Sequence variation in a minibinder against an archaeal Roadblock/LAMTOR2 domain

The binder covers a surface of an archaeal Roadblock/LAMTOR2 domain-containing protein formed by a helix, an exposed β-strand edge and the loop joining them. A strand of the 64-residue binder pairs with that edge, while its two helices lie against the target helix. All structures and binding effects described here are computed, not measured.

Target sequence: MQPTPQGSVDQLVELLREMQANNAEITAGSIVSVQGLPIASQLPRTSNEGIVSAMAAALLSVSMRACEELQRGTMRRLIVEGDAGVFVCQYAGEHAILTILATAEAKMGMLHLDMAKACKNIEKILG

Starting binder sequence: SKTFAEKVVEIAKKYGFSVEFIGKDGKFPAAVILRPIKGADANLEKARKALFKLLAEYRKELAS

Predicted complex (target, then binder):
Amino acid sequence: MQPTPQGSVDQLVELLREMQANNAEITAGSIVSVQGLPIASQLPRTSNEGIVSAMAAALLSVSMRACEELQRGTMRRLIVEGDAGVFVCQYAGEHAILTILATAEAKMGMLHLDMAKACKNIEKILG
Amino acid sequence: SKTFAEKVVEIAKKYGFSVEFIGKDGKFPAAVILRPIKGADANLEKARKALFKLLAEYRKELAS
Repeated sequence: MQPTPQGSVDQLVELLREMQANNAEITAGSIVSVQGLPIASQLPRTSNEGIVSAMAAALLSVSMRACEELQRGTMRRLIVEGDAGVFVCQYAGEHAILTILATAEAKMGMLHLDMAKACKNIEKILG
Repeated sequence: SKTFAEKVVEIAKKYGFSVEFIGKDGKFPAAVILRPIKGADANLEKARKALFKLLAEYRKELAS
């Protein structure tokens, strides 16, 4: 994949900021290449961007392979539930992954709608 | 002999997670959910490492 232009990175960071502004339960977001390299993020300073990126890419790759074997359609989304909240990864086209961290109070239906809309916009920006 | 998906479930359980596969026949979007098992000491980073190792071994076998 060619390097992402800086103007596109700025648009992606703004997209992540808008998601957080419109949903208080979203605490962090990241956009990652399918190879596990960060593209854009809105993470707290205490978060490691590289670890979040590697986690998202690795878990989605394993999940996609399992779904292919089980003939479960095109895998789009990984959800990891935790005691303090949820970690949700979703493919944004063939090349990128949207990763969202949210509190346990997040309404998952709304989160999935927000992420679906965001993933379509990410595809358009990355072209 | 266990399938790749069965090995994924087994490894996730070892590190404290149940696995749910959602979607079939293209009728619903496919998703995977990892949930901590009640009473287990769930450890996502260990699960990730073991699952990625499984995937790497699987890919190596296909290449040989």

Each variant is made from, and compared with, the template, meaning the best design so far. Mutations are always in the binder, and target residues are identified as such.

(1) G23E/V32E alters a loop glycine that hydrogen-bonds through the backbone to target R72, and a strand valine that rests on target S63 and L78 while pairing with R77 and I79. The variant underperforms severely in silico. No reliable binding arrangement emerges. Burying a charge at position 32 is a plausible cause, although the two mutations are not separated.

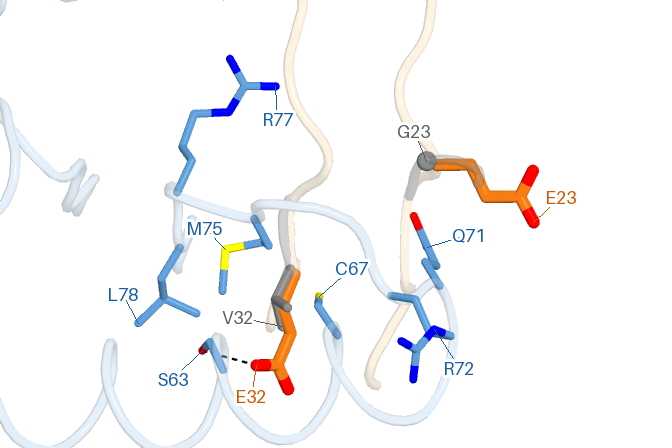
V32E and G23E near target S63, R72 and L78, with old side chains in gray, new ones in orange and target residues in blue. Here and below, any dashes link polar atoms that lie close in one sampled model; the text goes by what most predictions agree on, which may be fewer bonds.

(2) V32K/R35Q replaces the same valine and removes the arginine that forms a salt bridge with target E81. The predicted effect is strongly negative, and the binder again cannot be placed with confidence. Both charges have now fared badly at position 32, suggesting a need for a nonpolar side chain, though the missing salt bridge may contribute.

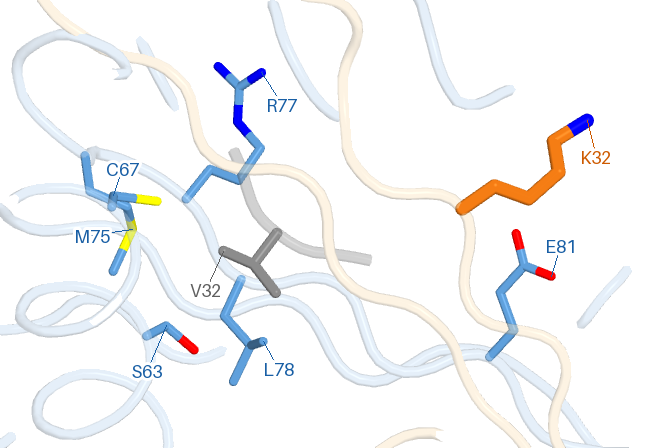
V32K, laid onto the template's pose, near target S63, M75 and L78.

(3) I33H/L44F changes a strand residue lying on target I79 and E81, and a second-helix residue touching target M55 and V80. By the score, it is far inferior. H33 adds a hydrogen bond to E81, but F44 trades M55 for target L59, and binder L51 loses target V62. The larger ring may displace the helix.

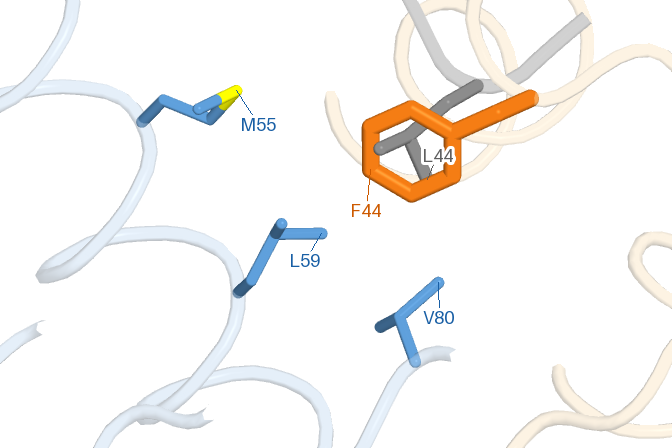
L44F beside target M55, L59 and V80.

(4) In A30F/Y58F, the original alanine sits against target R72 and M75, and the tyrosine hydrogen-bonds to target R65. The variant underperforms in silico. F30 reaches target G73 but leaves M75, while F58 touches R65 without a hydroxyl to bond with it. Either crowding at the loop or the lost bond could be responsible.

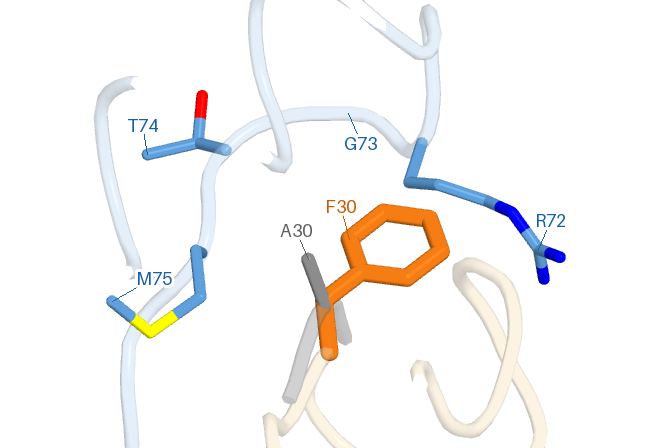
A30F beside target R72, G73, T74 and M75.

(5) F4Y/A31Y modifies the first-helix phenylalanine seated on target V62, R65 and A66, and a strand alanine touching target R77. The predicted effect is negative. Y4 exchanges its packing on V62 for a hydrogen bond to that residue's backbone, and Y31 finds no new partner. A hydroxyl may be a poor substitute for nonpolar contact here.

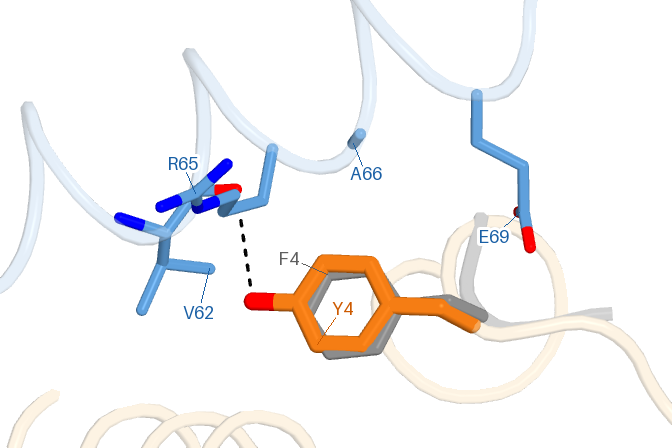
F4Y against target V62, R65, A66 and E69.

(6) T3K/F4D substitutes both that phenylalanine and the preceding threonine, which hydrogen-bonds to target E69. The variant is greatly inferior by the score and yields no dependable model of the complex. Lysine could in principle complement E69, but aspartate removes the ring and brings a like charge near that glutamate, probably a heavier cost.

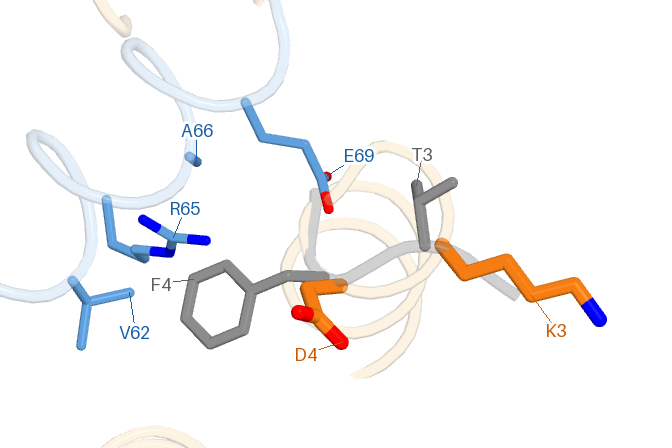
F4D and T3K, laid onto the template's pose, near target V62, R65, A66 and E69.

(7) F4I/L51E changes two residues that reach target V62 from different binder helices. In silico, it underperforms by a wide margin. Its position on the target is uncertain, so new contacts cannot be assigned. A smaller side chain and a carboxylate together probably disrupt the hydrophobic cluster around V62.

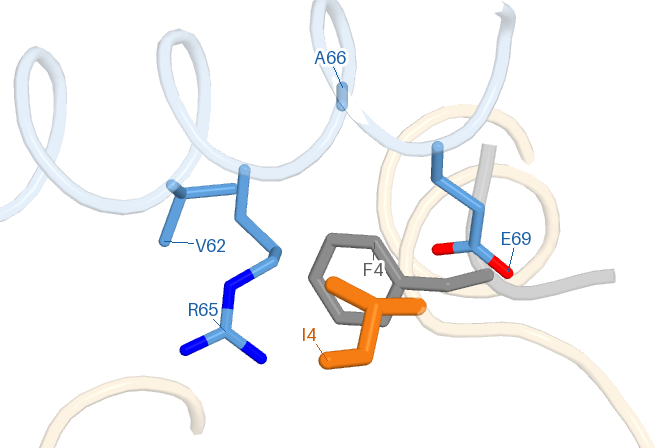
F4I near target V62, R65, A66 and E69.

(8) F17Y/Y58D alters a residue that only grazes target V80 and E81, along with the tyrosine bonded to target R65. The predicted effect is positive, and this variant becomes the template. Y17 remains peripheral, whereas D58 forms a salt bridge with R65. Charge pairing is the likelier explanation, though binder A30 also gains a backbone bond to target R77 while losing contact with M75.

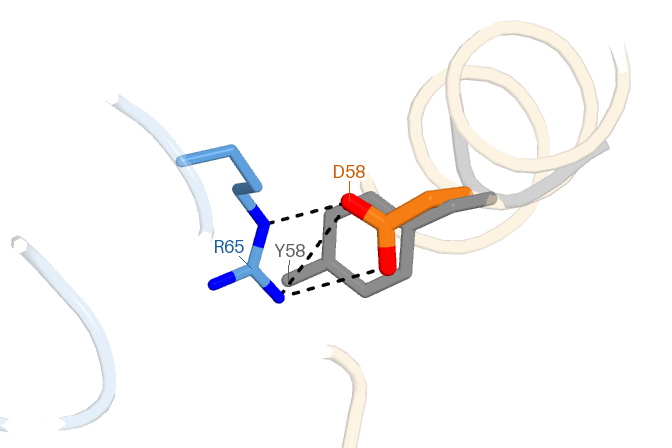
Y58D beside target R65.

(9) G26A/F52M involves a loop glycine in marginal contact with target G73 and a phenylalanine resting on target A58. The variant is level with the template by the score and is not retained. A26 stays marginal and M52 keeps the A58 contact, suggesting that a flexible nonpolar chain can stand in for this ring.

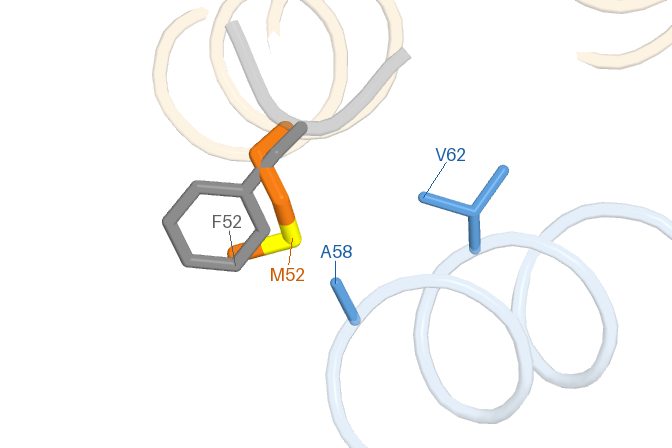
F52M near target A58 and V62.

(10) F4L/F28L exchanges two phenylalanines, the first on target V62, R65 and A66, the second without a persistent target partner. A large negative effect is predicted. L4 packs only against R65, and binder V8 also loses V62. Leucine seems unable to fill the ring's place, although L28 could affect the binder's own fold.

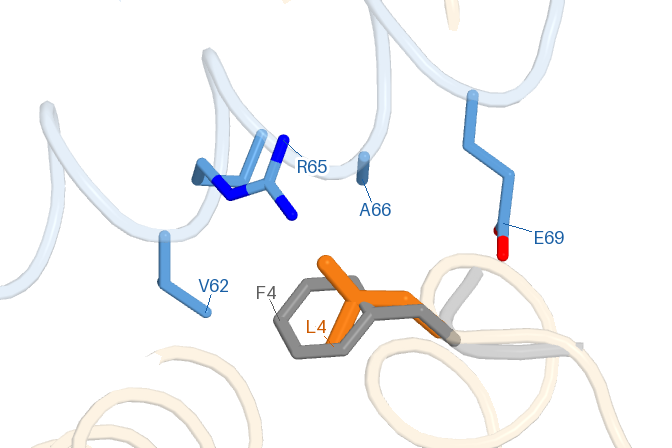
F4L near target V62, R65, A66 and E69.

(11) F4W/A5I enlarges the same ring and the adjacent alanine, which touches target L70 and bonds through its backbone to target E69. The result is much inferior by the score. Both new side chains contact target A66 and E69, but W4 misses V62 and binder T3 loses its hydrogen bond to E69. The added bulk may shift the start of the helix.

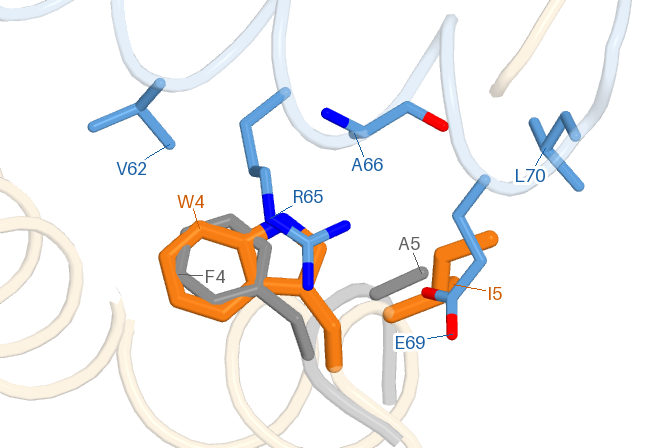
F4W and A5I against target V62, R65, A66, E69 and L70.

(12) A30Y/L55V replaces the alanine beside target R72 and a leucine spanning target S61, V62 and R65. It underperforms the template in silico. Y30 adds contacts with target G73 and T74, but V55 retains only V62. Shorter reach, valine's weaker preference for helices or bulk at position 30 could each contribute.

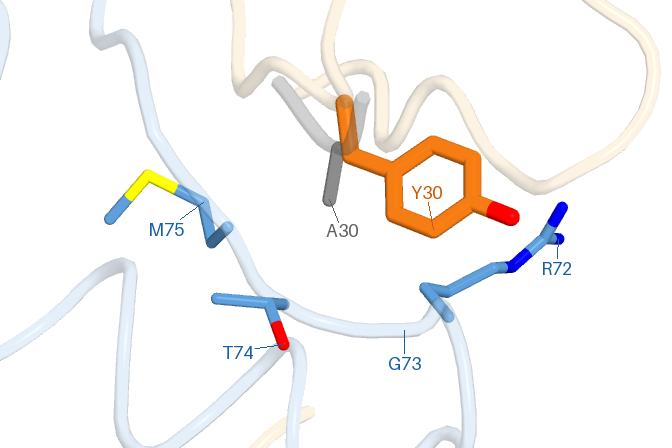
A30Y beside target R72, G73, T74 and M75.

(13) A42P/R48A changes a loop residue with no stable target contact and an arginine lying across target M55, A58 and L59. The variant is superior by the score and is adopted as the template. A48 keeps M55 and L59, while binder E45 and Y17 gain target I51 and V80, respectively. Alanine may suit this nonpolar patch better than a long charged chain, and P42, still without a partner, may stiffen its loop.

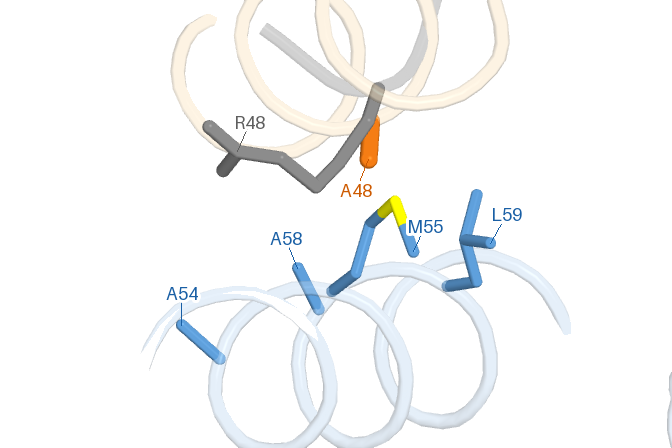
R48A against target A54, M55, A58 and L59.

(14) V8R/G23R puts arginines in place of a valine touching target V62 and the glycine bonded to target R72. The predicted effect is strongly negative. R8 contacts V62 and target A66, R23 has no lasting partner, and binder F21 loses target A66 and L70. A charge in the hydrophobic cluster and repulsion from R72 are both plausible causes.

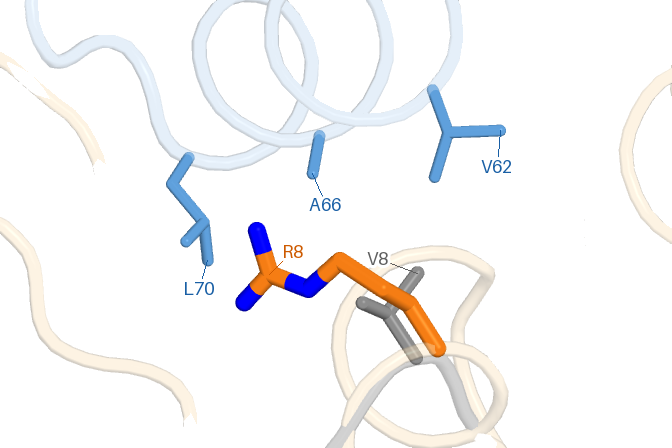
V8R near target V62, A66 and L70.

(15) G23E/L34I alters that glycine and a strand leucine that touches target V80 and pairs with I79 and E81. By the score, this variant is inferior. E23 forms a salt bridge with target R72 and I34 adds target L78, but the contacts of binder Y17 and E45 disappear, leaving the cause unclear. That the complex tolerates E23 at all points to V32E as the greater problem in variant 1.

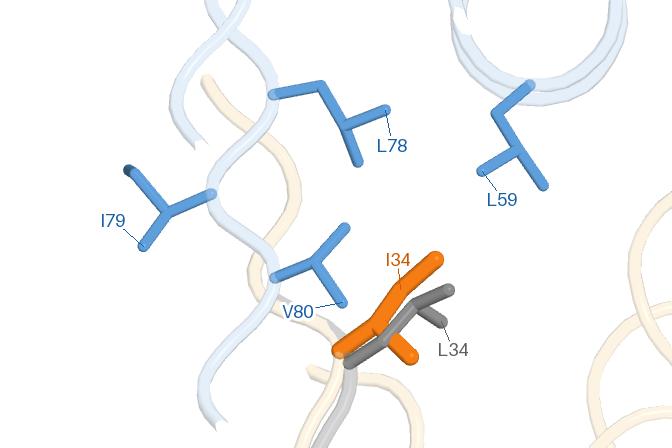
L34I beside target L59, L78, I79 and V80.

(16) A5V/A31V enlarges the alanines that touch target L70 and R77, respectively. The predicted effect is neutral, so the template stands. V5 adds packing on target A66 and E69, and V31 reaches target I79. Both sites appear to have room for a small branched side chain, without a net benefit.

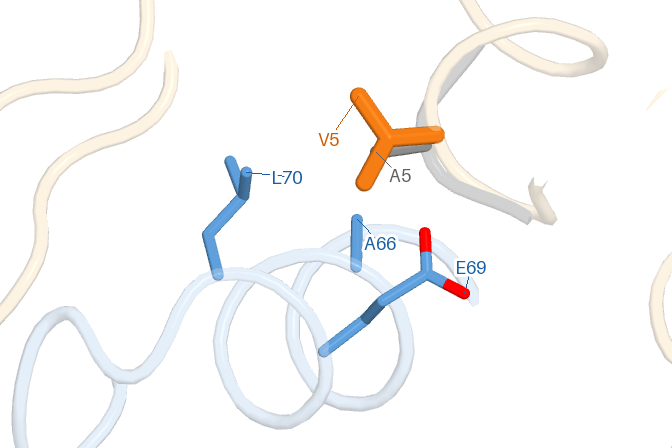
A5V against target A66, E69 and L70.

(17) A31T/L62R changes the alanine on target R77 and a leucine that scarcely reaches target R65. The variant outperforms the template in silico and replaces it. T31 adds target I79, R62 lies against R65 despite their like charges, and binder K24 and D25 gain backbone bonds to target R72 and Q71. Closer loop pairing may explain the gain; the I79 contact alone seems insufficient, since valine made it too.

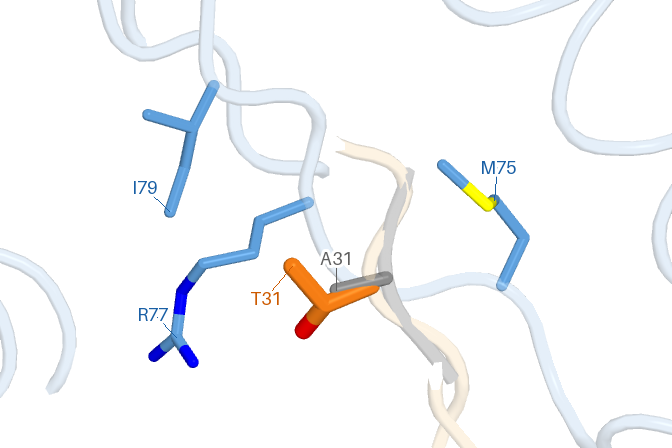
A31T beside target M75, R77 and I79.

(18) A30Y/L44T replaces an alanine now nestled against target C67, R72 and M75, and the leucine covering target M55, L59 and V80. It underperforms substantially in silico. Y30 loses M75 and the backbone bond to target R77, T44 loses L59, and binder G23 and K24 no longer bond to R72. The ring may pry the loops apart while threonine underfills the nonpolar patch.

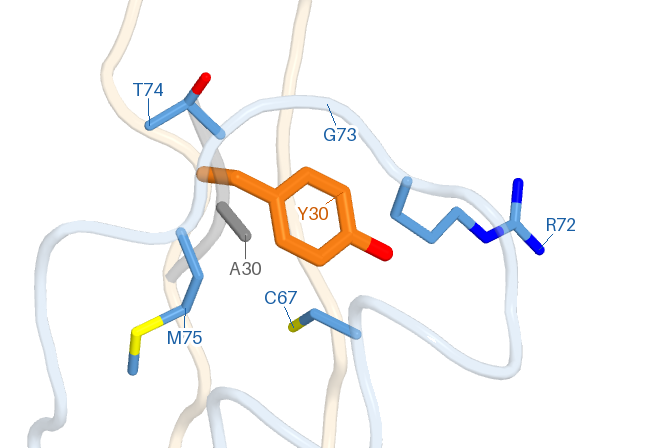
A30Y near target C67, R72, G73, T74 and M75.

(19) D58Y/R62L restores the starting residues at two positions facing target R65, one salt-bridged to it and the other packed alongside. The predicted effect is negative. Y58 returns to hydrogen bonding and packing with R65, while L62 makes no sustained contact. This agrees with the suggested value of the salt bridge, without separating the two positions.

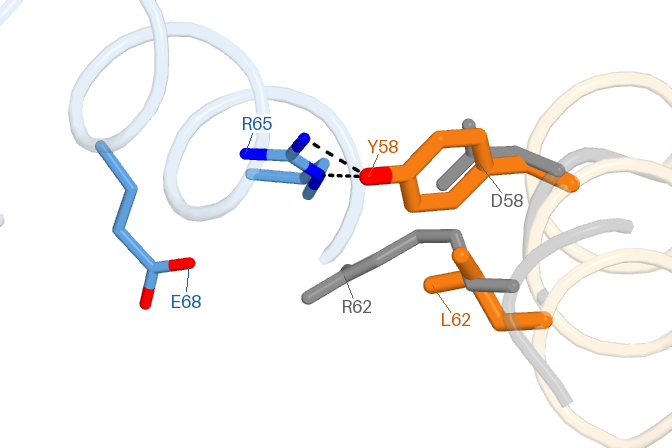
D58Y and R62L near target R65 and E68.

The best design overall is variant 17, which carries F17Y/A31T/A42P/R48A/Y58D/L62R. It is far superior to the starting binder by the score, and its interface is modelled with confidence.

Final binder sequence: SKTFAEKVVEIAKKYGYSVEFIGKDGKFPATVILRPIKGADPNLEKAAKALFKLLAEDRKERAS

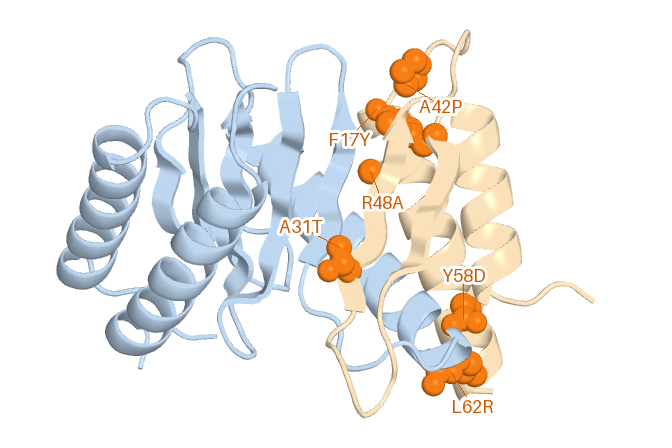
The final complex, with the target in pale blue, the binder in pale orange and side chains that differ from the start as orange spheres.

The predictions favor a binder that pairs its strand with the target edge from R76 to E81 and covers the neighboring helix with well-fitted nonpolar side chains. Because mutations were made in pairs, individual preferences remain inferences. Along the binder strand, they point to a small A30, a nonpolar V32 against target S63 and L78, and a modest side chain such as threonine at 31, with L34 on target V80 and R35 paired with target E81.

On the target helix, the preferred arrangement has binder F4, V8, L51 and L55 surrounding target V62, and binder L44 and A48 covering target M55 and L59. Polar contacts lie at the margins, where binder T3 meets target E69, an acidic residue at 58 pairs with target R65, and binder residues 23 to 25 bond to the target loop.

The predictions argue against replacing F4, placing aromatic rings at 30, resizing L44, or introducing charge at 8, 32 or 51. Added contacts alone are a poor guide, since several variants gain them at the mutated site while losing others across the interface.